Client: How does a nanobody grip a mostly helical site where greasy side chains lie among charged ones? The target is a Burkholderiaceae antitoxin VbhA family protein.

Its sequence: MAKKLNSTERQRELRERFRQADAISRLEGYEPDDFEEAQKERLIVGEITAEEFIAIMAAYAREGALGRMR

The starting nanobody: QVQLQESGGGLVQAGGSLRLSCTYSGQTSGIFLMGWFRQAPGKERETVATIRIGTGRTQYADAVKGRFTISRDNAKDTVYLEMNSLKPEDTAVYYCASFDLDPYGGGFDNWGQGTQVTVSS

Computed backbone of the complex, before any changes:
């Protein structure tokens, strides 16, 4: 894969965007798990796109519903 | 570049139900959160419920927990707010809004024009 990492400035912007989104989600005491944090990092550094991140998290949620069995 | 269109508002008696819809279109692939907000006359706009598009995880304001449900239909690019056991204090203009992961804005980036919900006693 020849995909380039995001610039330092874009990484900072994405981290701030996630910080804002997570603050909104904490109305219910939400805490992101290690898998979600890992996928956020992949998006932030540029390994995956926003669309890919959303699809990955959708698949993860489906697997979690079937078996939080680890 | 995201367009939001609300529908489903109206007049209902206390104890009744309504279902609001919000259809989103345009460049929607980066939308991370959708939310319903409301503003009663003379009050500040407040969050009612939010949903994460990928995971479907939801959050609710305390005042609506157990009565309102936010949900999403992936196939139709539509978010719903099902409102049950409505009270006069739920009377407000309800807004749909989106939060894109693209870093060009603070808070929710795009807003619908609002739909009036009036709950009579």
């Amino acid at each position: 894969m020849a995909k380039k990492l995001n610039s330092t400035e874009r990484q900072r912007e994405l981290r701030e965007r996630f910080r804002q989104a997570d603050a909104i989600s904490r109305l219910e005491g939400y805490e992101p798990d290690d898998f979600e944090e890992a996928q956020k990092e992949r998006l932030i550094v540029g390994e995956i796109t926003a669309e890919e991140f959303i699809a990955i998290m959708a698949a993860y949620a489906r697997e979690g519903a079937l078996g939080r069995m680890r | 570049q995201v367009q939001l269109q609300e529908s489903g508002g109206g007049l209902v008696q206390a104890g009744g139900s309504l279902r609001l819809s919000c259809t989103y279109s345009g460049q929607t692939s980066g939308i991370f959160l959708m939310g319903w907000f409301r503003q009663a006359p003379g009050k500040e706009r407040e969050t009612v419920a939010t949903i994460r598009i990928g995971t479907g995880r939801t959050q609710y304001a305390d005042a609506v927990k157990g009565r309102f449900t936010i949900s999403r239909d992936n196939a139709k690019d539509t978010v719903y707010l099902e409102m049950n056991s409505l009270k006069p204090e739920d009377t407000a203009v309800y807004y749909c809004a989106s939060f894109d992961l693209d870093p060009y804005g603070g808070g929710f980036d795009n807003w619908g024009q609002g739909t009036q919900v009036t709950v009579s006693s």

Consultant: It has to cover the hydrophobic surface while giving nearby polar groups partners. All structures and outcomes here are computed predictions, not binding measurements. Numbering runs sequentially along each chain, without an antibody scheme. Replacements are always in the binder, and each step is compared with the incumbent, the best design so far.

Client: F32 rests against target F18, A21 and F53, D100's backbone hydrogen-bonds to target R17, and D102 grazes target R10 and R17. Is it correct that F32W+D100R+D102L outperforms the start?

Consultant: Incorrect; it is predicted to underperform. No reliable pose emerges, so contacts cannot identify the cause.

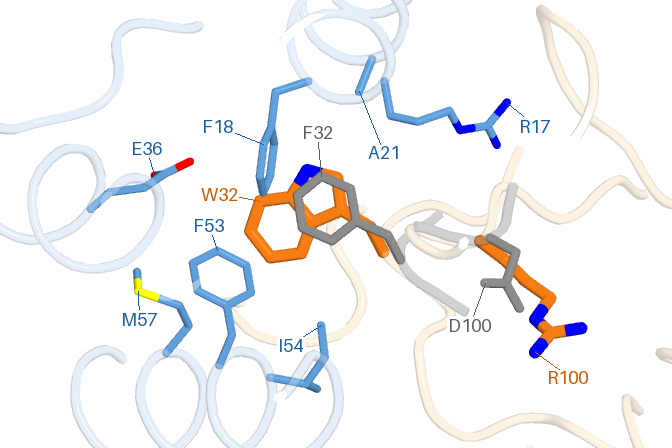
F32W+D100R near target R17, F18 and F53, with old side chains gray, new ones orange and target residues blue. These views use one predicted model apiece and draw its polar contacts as dashes; a bond that most other predictions lack is treated as absent in the text.

Client: R52 forms salt bridges with target D22 and E36, F99 covers target R17, Q20, A21 and I24, and G107's backbone bonds to target R17 and Q20. What's the likely effect of R52K+F99W+G107R?

Consultant: Likely a large loss in predicted binding, with no dependable pose. Disturbing several anchors together may be too much.

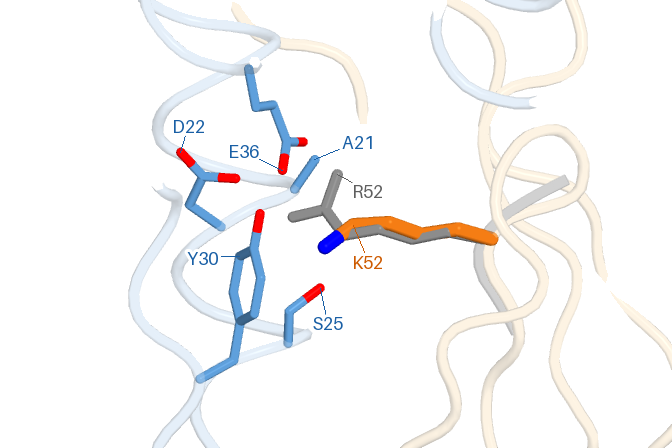
R52K overlaid on the earlier pose, near target D22, S25 and E36.

Client: G54 skims target I54, M57 and A58, while G105's backbone bonds to target R17, which F99 also touches. True or false: G54T+F99M+G105N binds less tightly?

Consultant: True, far less tightly in the prediction, and its placement is uncertain. Losing the aromatic ring or glycine's flexibility could contribute.

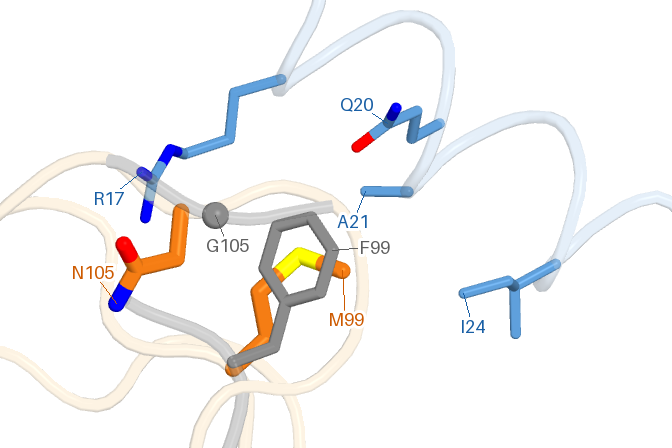
F99M+G105N beside target R17, Q20, A21 and I24.

Client: I31, like G54, only brushes target I54. Should I prioritize I31Y+G54P+F99N, which also removes the ring lying on target A21?

Consultant: No, deprioritize it; expected binding falls sharply, without a trustworthy pose. Asparagine may cover that patch poorly, and proline may distort CDR2.

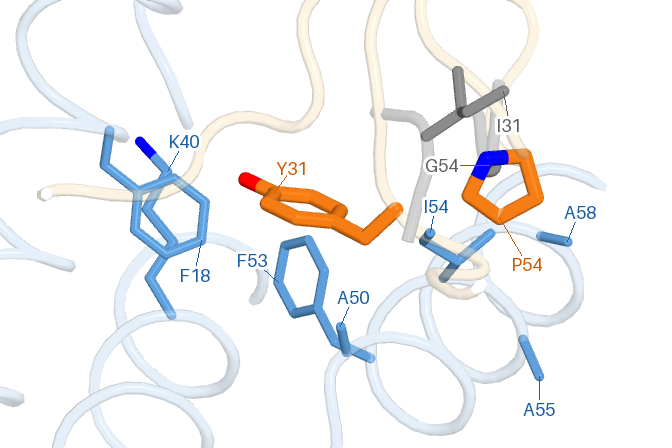
I31Y+G54P overlaid on the earlier pose, near target F53, I54 and A58.

Client: G106 in CDR3 scarcely reaches target R17 and Q20. Is G106N predicted to be the better binder?

Consultant: Yes, predicted better, and it becomes the incumbent. Asparagine touches those residues just as lightly, so the contacts leave the gain unexplained.

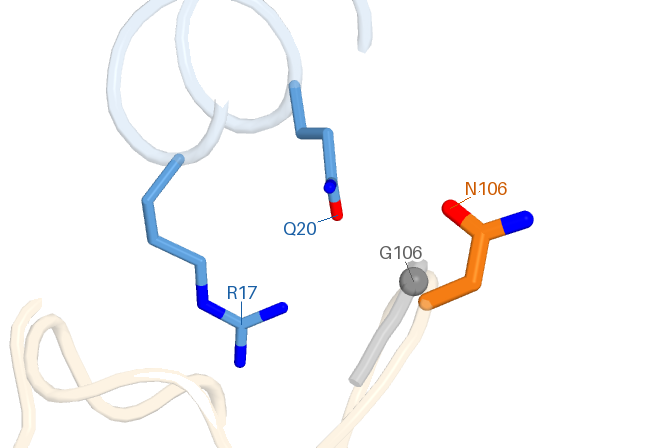
G106N beside target R17 and Q20.

Client: S29 in CDR1 lies against target E51. Is it correct that S29L outperforms the incumbent?

Consultant: Incorrect; modelled performance is on par, so serine stays. Leucine meets the same glutamate, which probably offers little reward for added hydrophobicity.

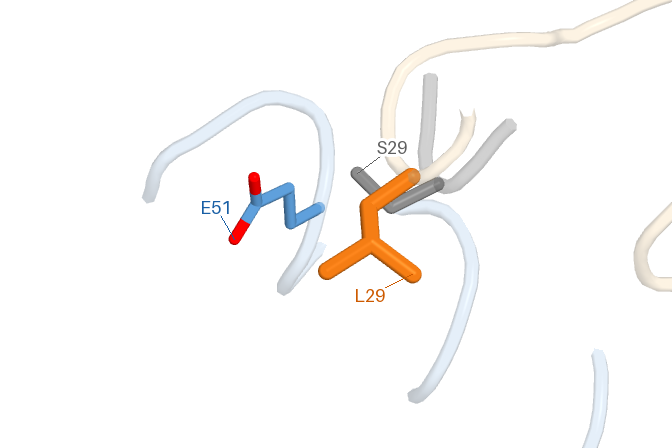
S29L beside target E51.

Client: S29 still meets target E51, T55 touches target M57, and L101 nestles among target F18, A50, F53 and I54. What's the likely effect of S29N+T55S+L101Y?

Consultant: Likely a large loss in computed binding, with no credible pose. Tyrosine may be too large or polar for leucine's hydrophobic niche, though its effect is not isolated.

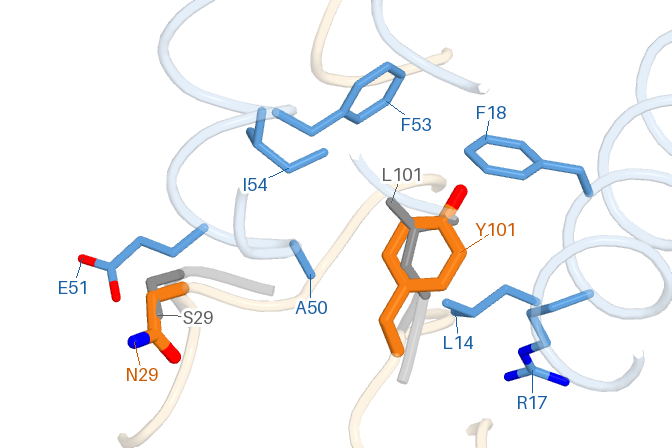
S29N+L101Y overlaid on the earlier pose, near target F18, E51 and F53.

Client: F32 contacts target F18, A21 and F53, L33 touches target A21, and R52 pairs with target D22 and bonds to target S25. True or false: F32Y+L33I+R52Y binds less tightly?

Consultant: False; it is predicted to bind more tightly, and all three replacements carry forward. Y32 and I33 preserve the packing. Y52 gives up the salt bridge but hydrogen-bonds to target S25 and the backbone of target A21. Elsewhere, binder T50, T55 and Q59 gain packing on target I24, A61 and E28 respectively. The trio may seat CDR2 better.

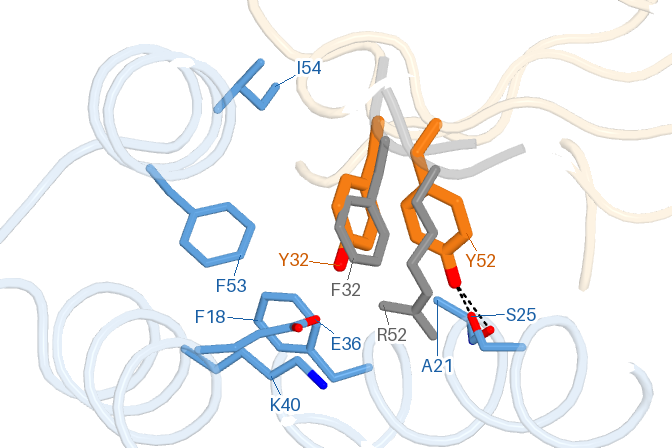
F32Y+R52Y beside target F18, A21, S25 and F53.

Client: T50 now leans on target I24, T55 on target M57 and A61, and G105's backbone bonds to target R17. Should I prioritize T50S+T55S+G105W?

Consultant: No; predicted binding falls. W105 keeps the backbone bond, but both serines hardly reach their partners, suggesting that the threonine methyl groups supply useful packing.

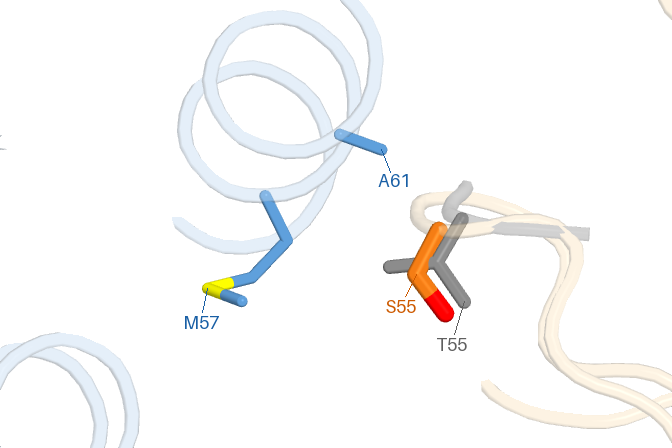
T55S beside target M57 and A61.

Client: F99 covers target R17, Q20 and A21, D100's backbone bonds to target R17, and N106 now hydrogen-bonds to target Q20. Is F99W+D100T+N106G predicted to be better?

Consultant: No, predicted worse. W99 and T100 retain those contacts, but G106 loses the bond to Q20. Binder D102's salt bridge to target R10 and some CDR2 packing also disappear. These losses may outweigh new bonds from binder Y32 and Y52 to target D22.

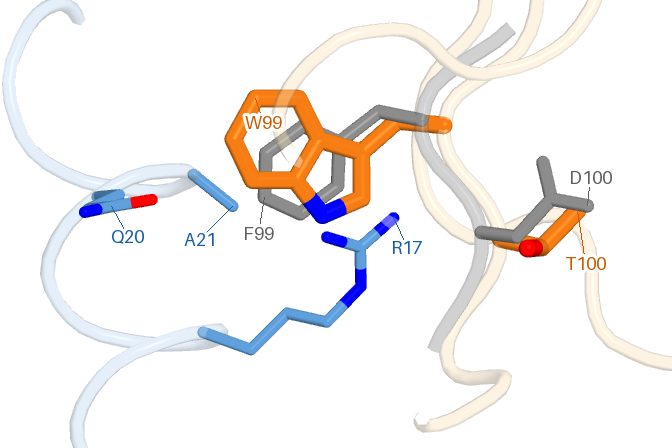
F99W+D100T beside target R17, Q20 and A21.

Client: Y52 bonds to target A21 and S25, while the D100 and G105 backbones hold target R17. Is it correct that Y52W+D100R+G105Q outperforms the incumbent?

Consultant: Incorrect; predicted performance is on par, and the incumbent stays. W52 trades hydrogen bonds for packing against target I24 and S25, while binder R57 picks up a bond to S25, perhaps compensating. R100 and Q105 still hold R17, plausibly because those bonds use the main chain.

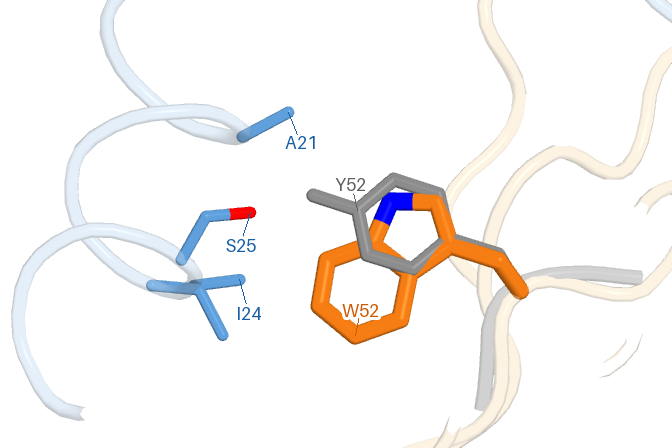
Y52W beside target A21, I24 and S25.

Client: I31 grazes target I54, Y32 sits against target F18, A21 and F53, and R57 lies on target Y30. What's the likely effect of I31L+Y32F+R57S?

Consultant: Likely a large loss in modelled binding. L31 and F32 keep similar contacts, but S57 has no steady partner, and binder N106 loses its bond to target Q20. Shortening residue 57 is a reasonable suspect, although the missing tyrosine hydroxyl could matter too.

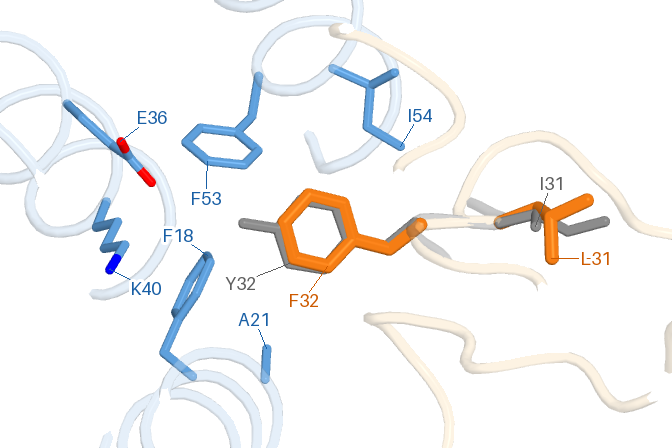
I31L+Y32F beside target F18, A21, F53 and I54.

Client: Y32N+Y52H+G105Q changes the ring on target F18 and F53, the tyrosine bonded to target A21 and S25, and a glycine holding target R17. True or false: it binds less tightly?

Consultant: True, predicted binding is far weaker, with no settled pose. Since G105Q appears in an earlier neutral combination, replacing both tyrosines with smaller polar residues seems the likelier cause.

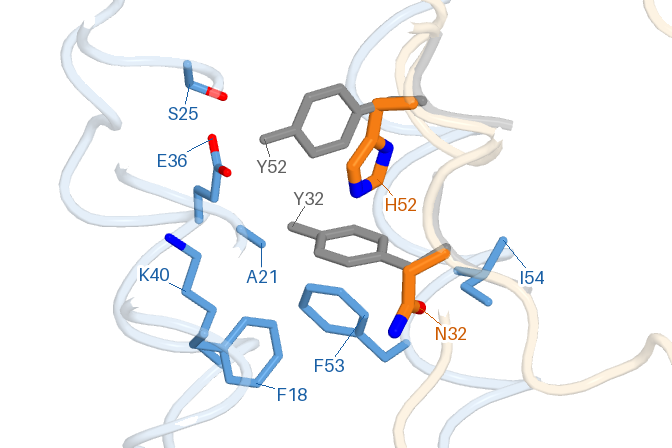
Y32N+Y52H overlaid on the earlier pose, near target F18, A21, S25 and F53.

Client: S29 meets target E51, G30 skims target A50 and I54, and P103 brushes target R10, E13, L14 and R17. Should I prioritize S29L+G30S+P103A?

Consultant: Yes, prioritize it; expected binding rises, making this the incumbent. L29 and S30 keep the same neighbours, A103 grazes only target R10 and R17, and binder G105 gains a backbone bond to target Q20. Removing proline may let CDR3 settle. S29L alone is neutral earlier, which hints at the other two replacements without separating them.

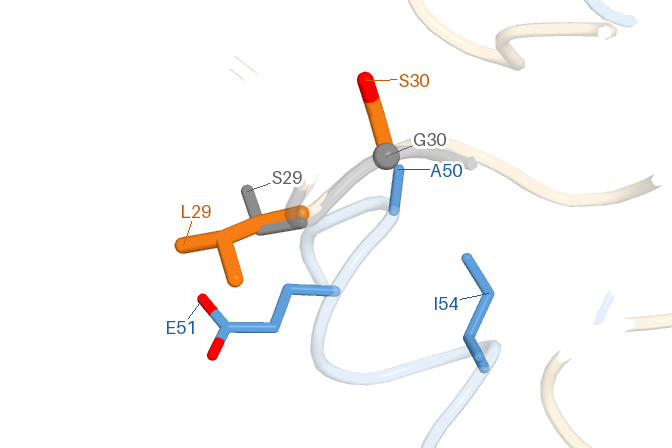
S29L+G30S beside target A50, E51 and I54.

Client: G107's backbone bonds to target R17 and Q20. Is G107R predicted to be the better binder?

Consultant: No, predicted worse. R107 only skims those residues, binder G105 and N106 lose their bonds to Q20, and binder K65 loses its salt bridge to target E28. Glycine probably permits a loop shape that arginine disrupts, and positive charge near target R17 may also hurt.

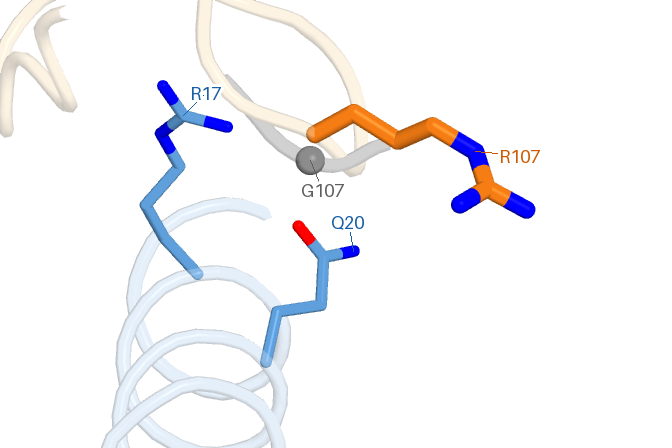
G107R beside target R17 and Q20.

Client: I31 makes only glancing contact with target I54. Is it correct that I31P outperforms the incumbent?

Consultant: Incorrect; it underperforms in the prediction. P31 still grazes I54, but binder L101 loses its packing there and its backbone bond to target R10. Proline may reshape CDR1 and thereby shift CDR3.

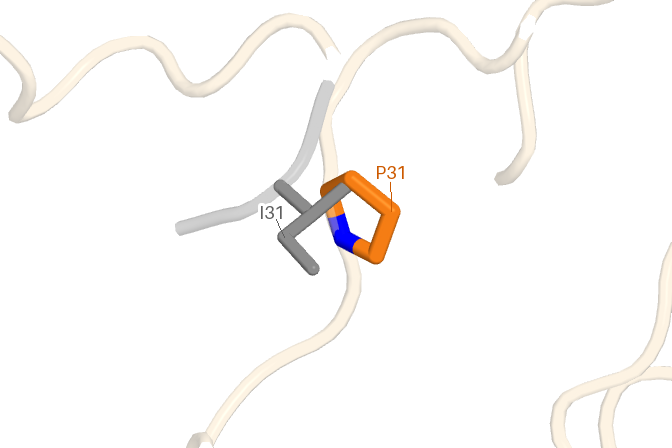
Close-up of I31P in the binder.

Client: Which design comes out best overall?

Consultant: The one carrying S29L+G30S+F32Y+L33I+R52Y+P103A+G106N, predicted to bind far better than the start, with a confidently modelled interface.

Its sequence: QVQLQESGGGLVQAGGSLRLSCTYSGQTLSIYIMGWFRQAPGKERETVATIYIGTGRTQYADAVKGRFTISRDNAKDTVYLEMNSLKPEDTAVYYCASFDLDAYGNGFDNWGQGTQVTVSS

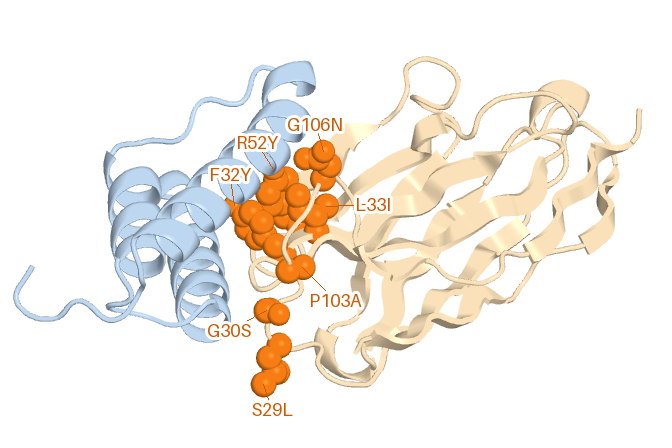
The final complex, with the target pale blue, the binder pale orange and side chains that differ from the start as orange spheres.

Client: What does this target want from a binder?

Consultant: The predictions favor a hydrophobic centre: an aromatic ring at binder position 32 and leucine at 101 against target F18 and F53, phenylalanine at 99 over target R17, Q20 and A21, and F108 on target I24. In CDR2 they favor a large aromatic at 52 beside target S25, threonines at 50 and 55, and arginine's long reach from 57 to target Y30. Most of these preferences rest on combined replacements, and F108 on contacts alone.

At the polar edge, they favor a CDR3 that holds target R17 and Q20 through the backbones of 100, 105 and 107, helped by asparagine at 106. Binder D102, D109 and K65 pair with target R10, R17 and E28 respectively.

The clearest things to avoid are arginine at 107 and proline at 31, each predicted to weaken binding alone. Combinations that replace F99 or L101, shorten the threonines or R57, or shrink both tyrosines at 32 and 52 also fare worse in the predictions.